# Side-chain swaps in a nanobody against a RelE/ParE family toxin

The starting design was a 126-residue nanobody (VHH) modelled against a bacterial RelE/ParE family toxin from a type II toxin-antitoxin system. All structures and binding effects were computed, and none was measured.

Target: MNGIVRRRASARRDLVMNARYFAREAGFTVANRFLDAVETTLDQLARQPGLGTRYELESDVVGELRVFPVTRFRKHLIFYRSIDGGIELVRVLHGAREIHPLLAKEFGIDDTVPDADE

Starting nanobody: QVQLVESGGGLVQPGGSLRLSCAASGSISSILFMGWYRQAPGKQRELVAHITIDGSTKYADSVKGRFTISRDNAKNTVYLQMNSLKPEDTAVYYCNEDPLPGLRGSATWVDDDDSWGQGTQVTVSS

Co-folded model of the target and the binder:
């Protein structure tokens, strides 16, 4: 029985960029191991969407966002939401990055920017 | 991210051949994974063929032995050679840089429509 992984375009771009980073810095073998670990982790989350820890954004638009580390690459964090039958993969981000601003931008939350309604 | 444009589709009789092209706006030498996908009307998009930077290939069972994926870095192009075409191969074909093609896990992968280009139509008559 398969779970569903709905992938945002931004999450797919994250995976491309992460894989390129690993290929450049550590070689294609490490890039492949990272991607295998991501796929393994996503299979687990699609079956058990509640495994991740809730991640708080200050907006009622987002709903229940969760975070879970990539197995064996635990500095890389999977941000996802539960959906019927599985998960929505929102982002895959390195934990040293400015996580909150990136997630706010992903959901269109502007907390300090002047109103530029156009 | 490199812009990718599909071409080479058309109308062909059963048993015929077509070669699809996925042309990149920049060098594909740094692109680790490229794949061809197809979507028939009313069906989910499915992976057809996948090629890695080291030349490794994988194919959907339905096309093994009939389709060949290849890359030509000098031309910044990835090809799908489709032989022995069948009516069931009728679909819009897309190429994409996708590091997780979904061939090894049990999960069903669904992408936003915005993640894909226009594609190229392949029609195999009756």
């Amino acid at each position: 029985m398969n779970g569903i992984v709905r992938r945002r375009a931004s999450a797919r771009r994250d995976l491309v960029m992460n894989a390129r980073y690993f290929a450049r810095e550590a070689g294609f073998t490490v890039a492949n191991r990272f991607l295998d670990a991501v796929e393994t982790t996503l299979d687990q989350l699609a079956r058990q969407p509640g495994l991740g820890t809730r991640y708080e954004l200050e907006s009622d638009v987002v709903g229940e966002l969760r975070v879970f580390p990539v197995t064996r690459f635990r500095k890389h964090l999977i941000f996802y939401r539960s959906i019927d039958g599985g998960i929505e993969l929102v982002r895959v981000l390195h934990g040293a990055r400015e996580i909150h601003p990136l997630l706010a931008k992903e959901f269109g939350i502007d907390d300090t920017v002047p109103d530029a309604d156009e | 991210q490199v812009q990718l444009v599909e071409s080479g589709g058309g109308l062909v009789q059963p048993g015929g051949s077509l070669r699809l092209s996925c042309a990149a706006s920049g060098s594909i030498s740094s692109i680790l994974f490229m794949g061809w996908y197809r979507q028939a009307p009313g069906k989910q998009r499915e992976l057809v063929a996948h090629i890695t930077i080291d030349g490794s290939t994988k194919y959907a069972d339905s096309v093994k032995g009939r389709f060949t994926i290849s890359r030509d870095n000098a031309k910044n192009t990835v090809y799908l050679q489709m032989n022995s075409l069948k009516p069931e191969d009728t679909a819009v074909y897309y190429c994409n840089e996708d590091p997780l093609p979904g061939l090894r896990g049990s999960a069903t992968w669904v992408d936003d429509d915005d993640s894909w280009g226009q594609g190229t139509q392949v029609t195999v008559s009756s």

Numbering is sequential along each chain and follows no antibody scheme. Residues belong to the nanobody unless assigned to the target.

CDR3 made most of the initial contacts. T108 and V110 paired their backbone with the target's N-terminal strand at G3, V5 and R7, while D98 and D111 formed salt bridges with target R7. P99 and L100 rested against the target's helices, around L15 and L35. CDR1 lay across target A19, R20, F28 and L35, and CDR2 also leaned on target F28.

## D98->N

Predicted binding was essentially unchanged by D98->N in CDR3. The salt bridge with target R7 became a hydrogen bond from a neutral amide of similar size, suggesting that the charge was dispensable. The starting design remained the running best.

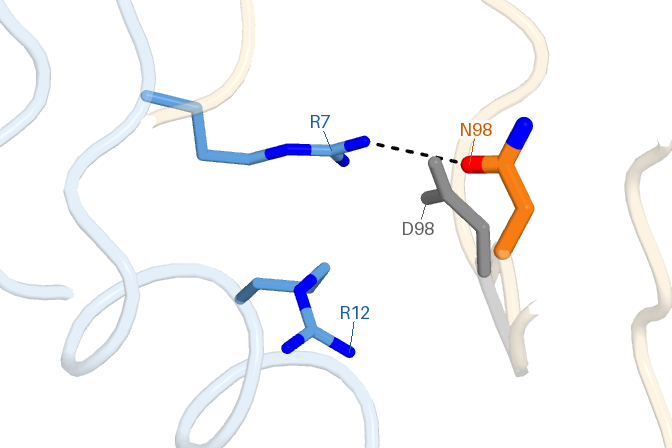
D98->N beside target R7 and R12, with the old side chain in gray, the new one in orange and target residues in blue. These views use one predicted model apiece and draw its polar contacts as dashes; only those that persist from model to model count as bonds in the text.

## G102->I + A107->S

These two CDR3 swaps ranked level with the running best and were not kept. G102 had grazed target E39, whereas the larger isoleucine found no lasting partner. S107 hydrogen-bonded to target D43, which A107 had already done through its backbone.

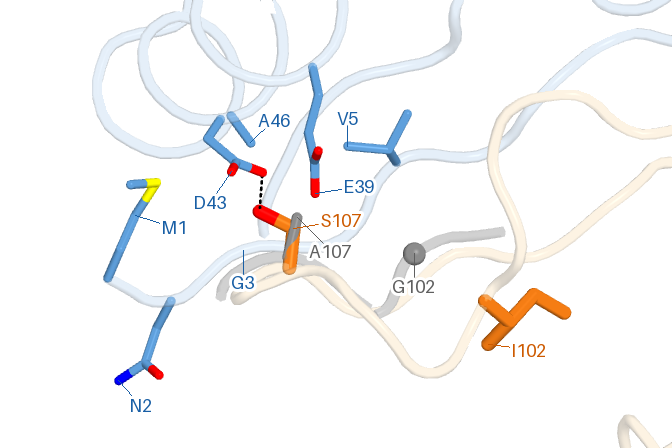
G102->I + A107->S with target G3, V5, E39 and D43.

## S30->L + D54->L + R104->T

The predicted effect of this design was neutral, so the running best stood. In CDR1, L30 gained a backbone hydrogen bond to target R20, and in CDR2, L54 lay against target F28 as the aspartate had. The short, uncharged T104 in CDR3 lost the salt bridge to target D36 and most contact with target E39. Gain and loss may have cancelled.

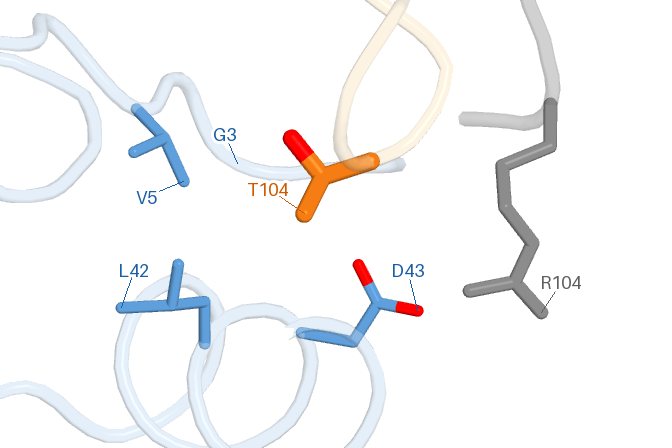
R104->T with target G3, V5, L42 and D43, the old binder superimposed on the new pose.

## F33->Y + P101->I + W109->Y

Predicted binding was stronger with these swaps, and the design became the running best. Y33 in CDR1 kept ring contacts with target F28 and L35 and added a hydrogen bond to target N32, plausibly through its hydroxyl. In CDR3, I101 just reached target E39, where proline had no stable contact. The smaller Y109 stayed on target V5 and R7 but lost tryptophan's packing with target E39 and L42. No single swap could be credited.

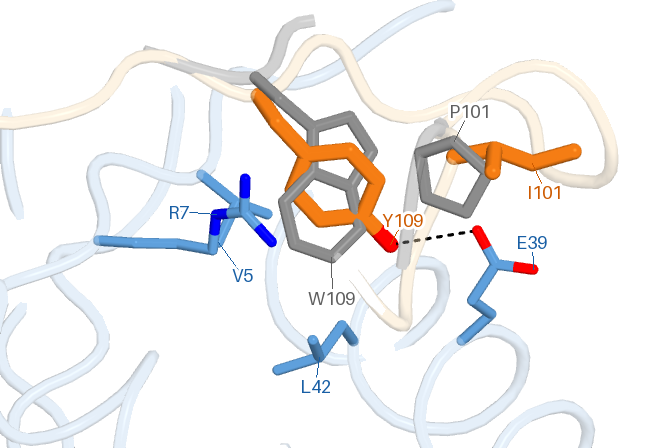
W109->Y + P101->I with target V5, R7, E39 and L42.

## I53->S + S106->G + V110->I + S115->G

The modelled interface improved, and all four swaps were carried forward. I110 preserved the backbone pairing with target V5 and R7 and, being a carbon larger than valine, also packed against target I4. The other swaps removed contact: S53 in CDR2 largely withdrew from target F28, G106 lost a backbone hydrogen bond to target D43, and G115 only skimmed target R12.

Elsewhere, the backbones of I101 and D114 gained hydrogen bonds to target E39 and R12, respectively, while E97 lost its bond to the latter. Added packing along the strand and a more flexible CDR3 were both possible explanations.

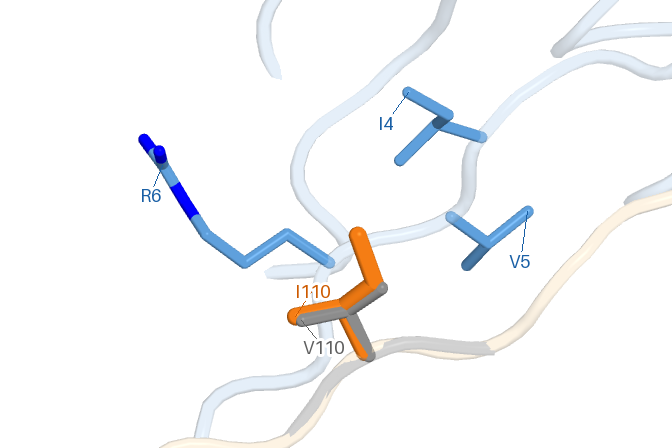
V110->I with target I4, V5 and R6.

## Y33->L + D54->M + L100->F + D112->L

This design ranked lower than the running best and was dropped. L33 retained only a trace of contact with target L35, giving up tyrosine's packing on target A19 and F28 and its hydrogen bond to target N32. F100 lost leucine's close fit among target L15, L35, V38 and E39. M54 stayed on target F28, and L112 traded a salt bridge with target R12 for packing and backbone pairing along the strand. Poorer coverage of the helices probably outweighed those new contacts.

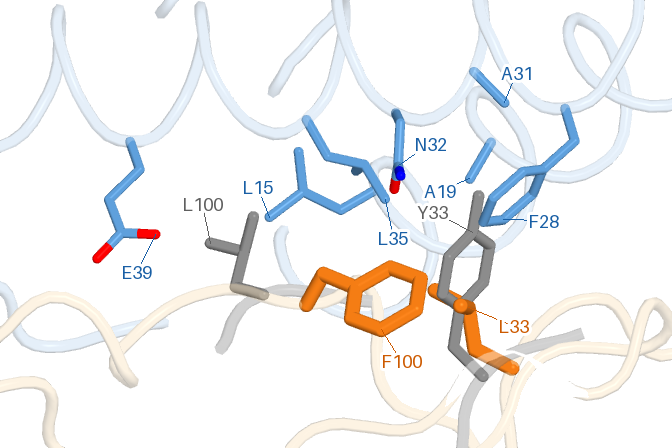
L100->F + Y33->L with target L15, A19, F28, N32, L35 and E39.

## D98->S

On its own, D98->S was computed to be favorable, giving a new running best. Serine abandoned the salt bridge with target R7 and only brushed target V16. Around it, I101 settled against target V38 and E39 and E97 regained its backbone bond to target R12, while L100 loosened from the helices. Because asparagine had made no difference, the benefit may have come from a smaller side chain letting CDR3 shift, more than from removing the charge.

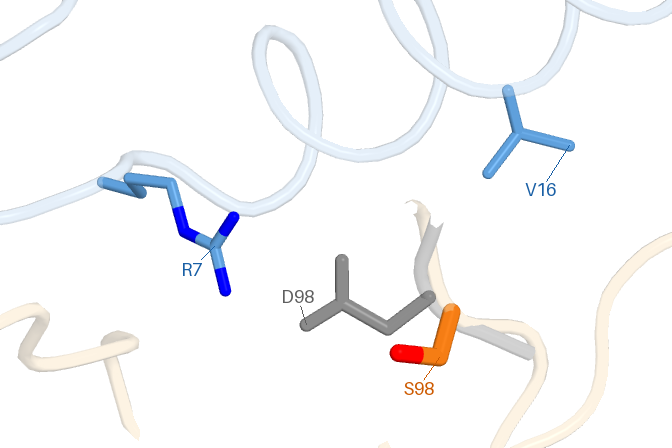
D98->S with target R7 and V16.

## L100->V + I101->Y + T108->S

Predicted binding was far weaker for this CDR3 design, which had no reliable pose and was discarded. L100 had only lightly touched target L35 and E39, but I101 had packed against target V38 and E39, and T108 had paired with the target strand. A bulky ring at 101 or the loss of threonine's strand-favoring branch could have been responsible.

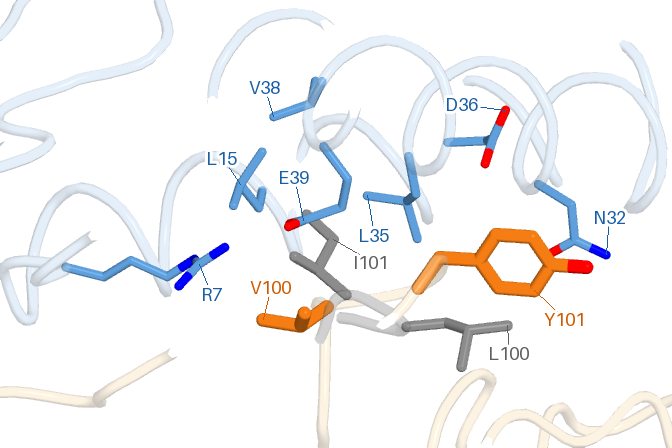
I101->Y + L100->V with target L15, L35, V38 and E39.

## E97->K + Y109->D + D111->I

The predicted effect was strongly negative, with no dependable placement, and the running best was retained. E97 had formed a salt bridge with target R20, and D111 with target R7 and R12. Y109 had packed on target V5 and L42 and hydrogen-bonded to target D43. The swaps removed both acids and would have put like charges together, lysine near target arginines and aspartate near target E39 and D43.

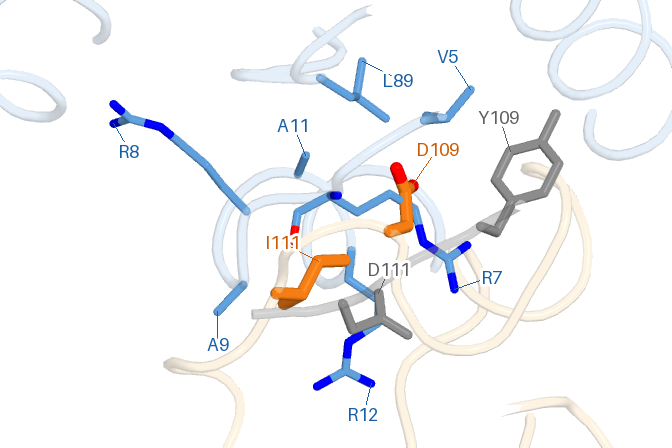
Y109->D + D111->I overlaid on the earlier design's pose, with target V5, R7 and R12.

## Y33->Q + L100->S + T108->I + D114->S

These swaps ranked far lower and were rejected, and the complex could not be modelled with confidence. Y33 had covered target A19, F28 and L35, with L100 at the edge of that nonpolar patch. Polar replacements probably suited it poorly, although the changes at strand-pairing T108 and at D114, which had rested on target A9, may have contributed.

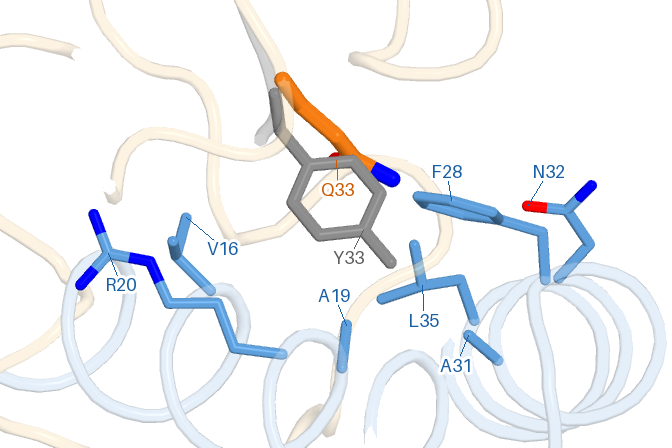
Y33->Q overlaid on the earlier design's pose, with target A19, F28 and L35.

## S53->R + N96->D + A107->G + I110->V

The modelled interface deteriorated sharply, and these swaps were not adopted. R53 packed against target F28, and D96 gained a salt bridge with target R12. However, G107 lost alanine's packing and backbone bond with target D43, and V110 kept the strand pairing but no longer packed on target I4 and R6. D112 also came close to the like-charged target E88. The new contacts apparently could not offset a looser fit at the strand.

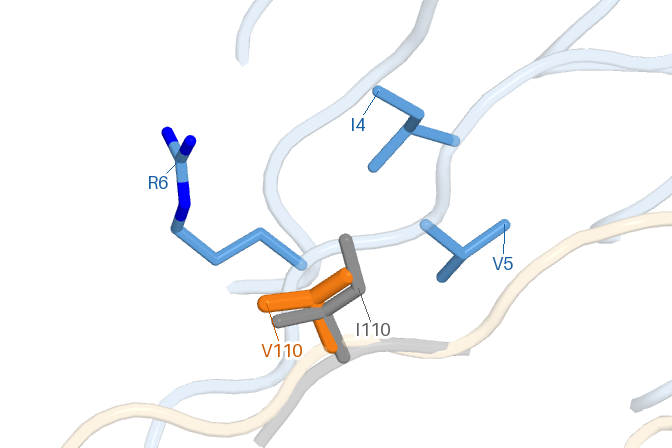
I110->V with target I4, V5 and R6.

## S30->G + I110->L + D114->P

This design was computed to be highly unfavorable, gave no trustworthy pose and was set aside. S30 had made little contact with target R20. Leucine at 110 lacked the beta branch that suits valine and isoleucine to strand pairing, and proline would have constrained the backbone at 114, next to target A9. Either might have displaced CDR3.

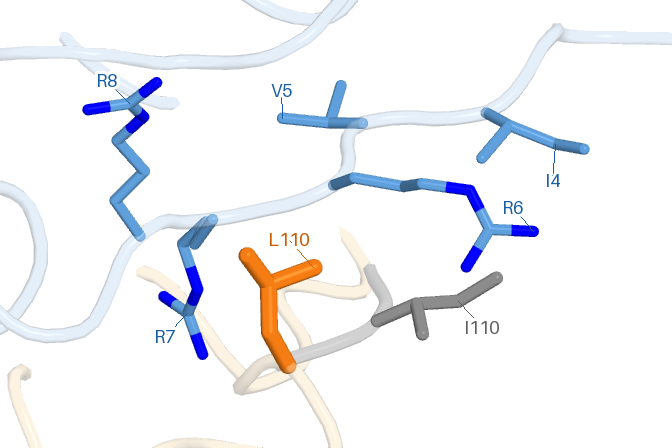
I110->L overlaid on the earlier design's pose, with target I4, V5, R6 and R7.

## D54->G + G102->V + D111->A

Predicted binding became much weaker and the pose uncertain, leaving the running best in place. D54 had rested on target F28, and G102 had made a backbone hydrogen bond to target E39. Alanine at 111 could not form salt bridges with target R7 and R12. This was the likeliest cause, since isoleucine at 102 had been tolerated in an earlier background, but it was not isolated.

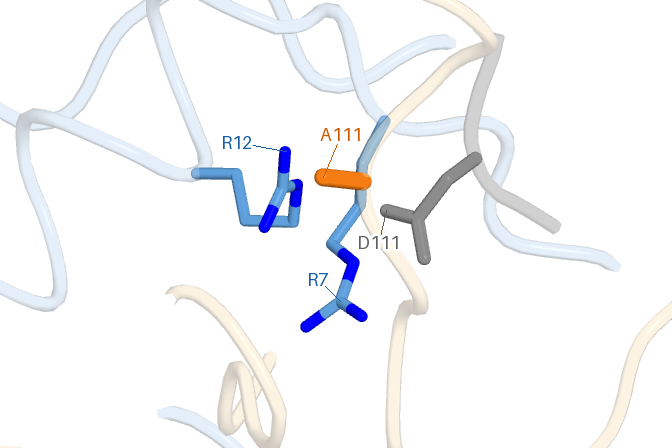
D111->A overlaid on the earlier design's pose, with target R7 and R12.

## L32->Y + L100->P

With these two swaps the design ranked higher and became the running best. In CDR1, L32 had packed only on target R20, whereas Y32 spread across target R20, A23, R24 and F28 and hydrogen-bonded to R24. Tyrosine suits such a surface because its ring can lie along arginine side chains while its hydroxyl bonds with polar groups.

P100 packed against target L35, which leucine had been only grazing, and may have stiffened CDR3. S30 gained a backbone bond to target R20, while E97 lost its salt bridge there. The contributions of the two swaps were not separated.

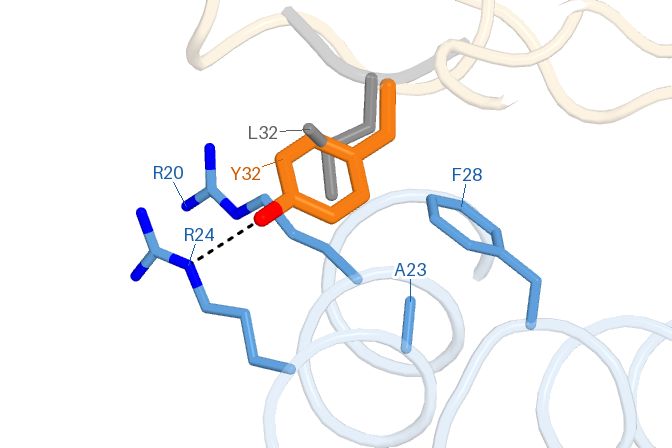
L32->Y with target R20, A23, R24 and F28.

## Y32->N + S98->A + P100->N + D111->Q

A large negative effect was predicted, without a credible pose, and the swaps were discarded. Asparagines replaced Y32 on the target's R20 to F28 surface and P100 on target L35, while alanine replaced S98 beside target R12. Glutamine at 111 could still hydrogen-bond but had no charge to pair with target R7 and R12. Any of these losses may have mattered.

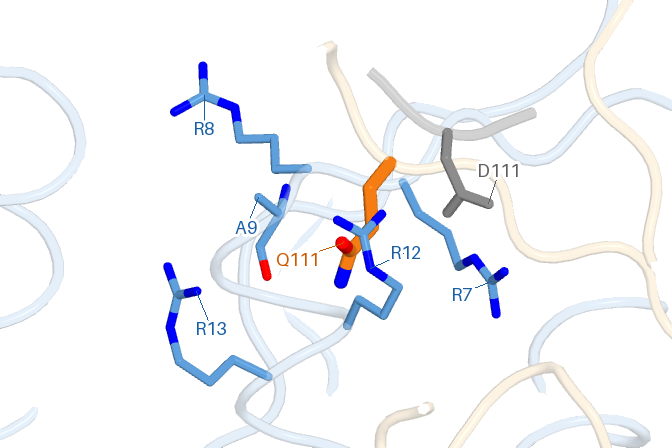
D111->Q overlaid on the earlier design's pose, with target R7 and R12.

## E97->R + G106->Q

This pair ranked far below the running best and was not kept, its binding mode being unresolved. E97 had packed on target V16, between target R12 and R20, where another arginine could be repelled. Glutamine added bulk at 106, where glycine had only skimmed target N2 and D43.

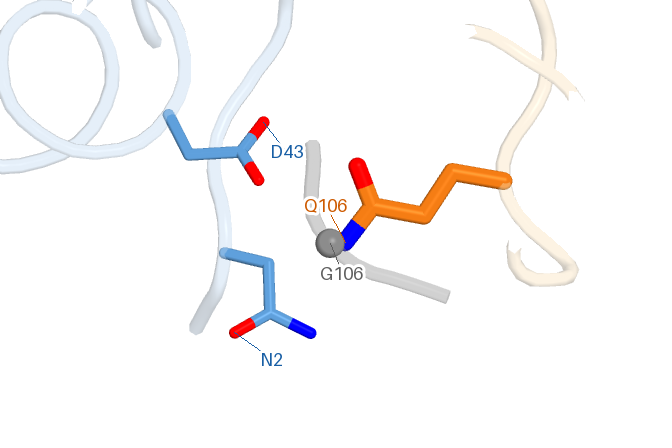
G106->Q overlaid on the earlier design's pose, with target N2 and D43.

## G106->Y

G106->Y alone made predicted binding far weaker and left no well-defined pose, so it was rejected. Glycine's faint contacts with target N2 and D43 did not explain the drop. Since serine had been accommodated here and the glutamine design had also ranked far lower, the loop may have had room for only a small residue.

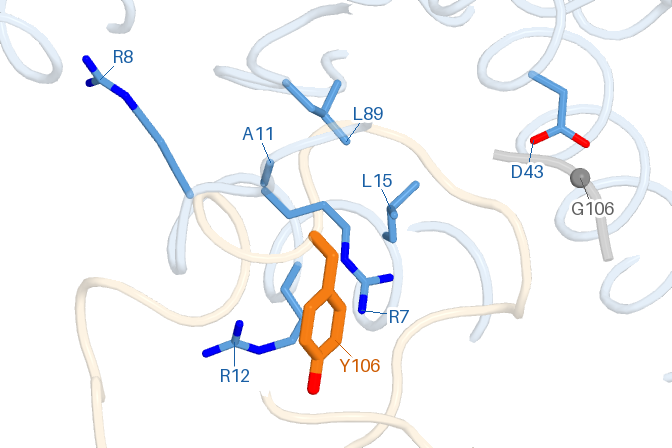
G106->Y overlaid on the earlier design's pose, with target R7, R12, L15 and D43.

## The resulting design

The overall best was the L32->Y + L100->P design, which ranked far above the start and had a confidently predicted interface. In full, it carried L32->Y + F33->Y + I53->S + D98->S + L100->P + P101->I + S106->G + W109->Y + V110->I + S115->G.

Final nanobody: QVQLVESGGGLVQPGGSLRLSCAASGSISSIYYMGWYRQAPGKQRELVAHITSDGSTKYADSVKGRFTISRDNAKNTVYLQMNSLKPEDTAVYYCNESPPIGLRGGATYIDDDDGWGQGTQVTVSS

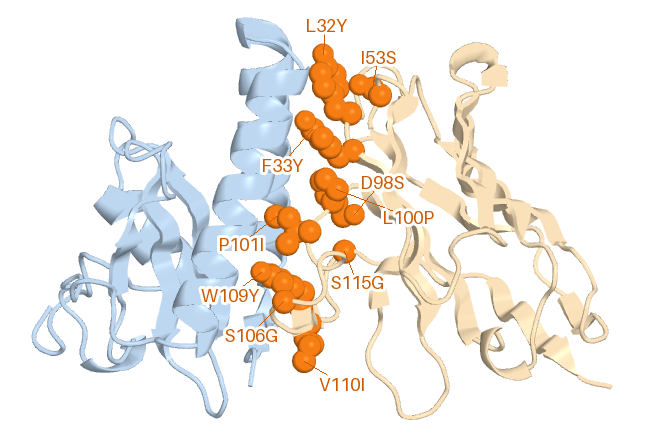
The final complex, with the target in pale blue, the nanobody in pale orange and side chains that differ from the start as orange spheres.

## What the predictions favored

Along the target's N-terminal strand, the predictions favored backbone pairing by CDR3, with beta-branched T108 and I110 flanking an aromatic Y109, and I110 reaching target I4. An acid at 111 bridged target R7 and R12, and every design that replaced it ranked far lower. On the helices, they favored tyrosines at 32 and 33 and compact nonpolar residues at 99 to 101, covering the target's R20 to F28 surface and L15, L35 and V38. R104 complemented target E39 and D43, although a design without it had ranked level early on.

Small residues were preferred at 98 and 106, the only positions tested by single swaps. On the less direct evidence of combined swaps, the changes to avoid were a positive charge at 97, an acid at 109, loss of the ring at 32 or 33, and polar side chains at 100.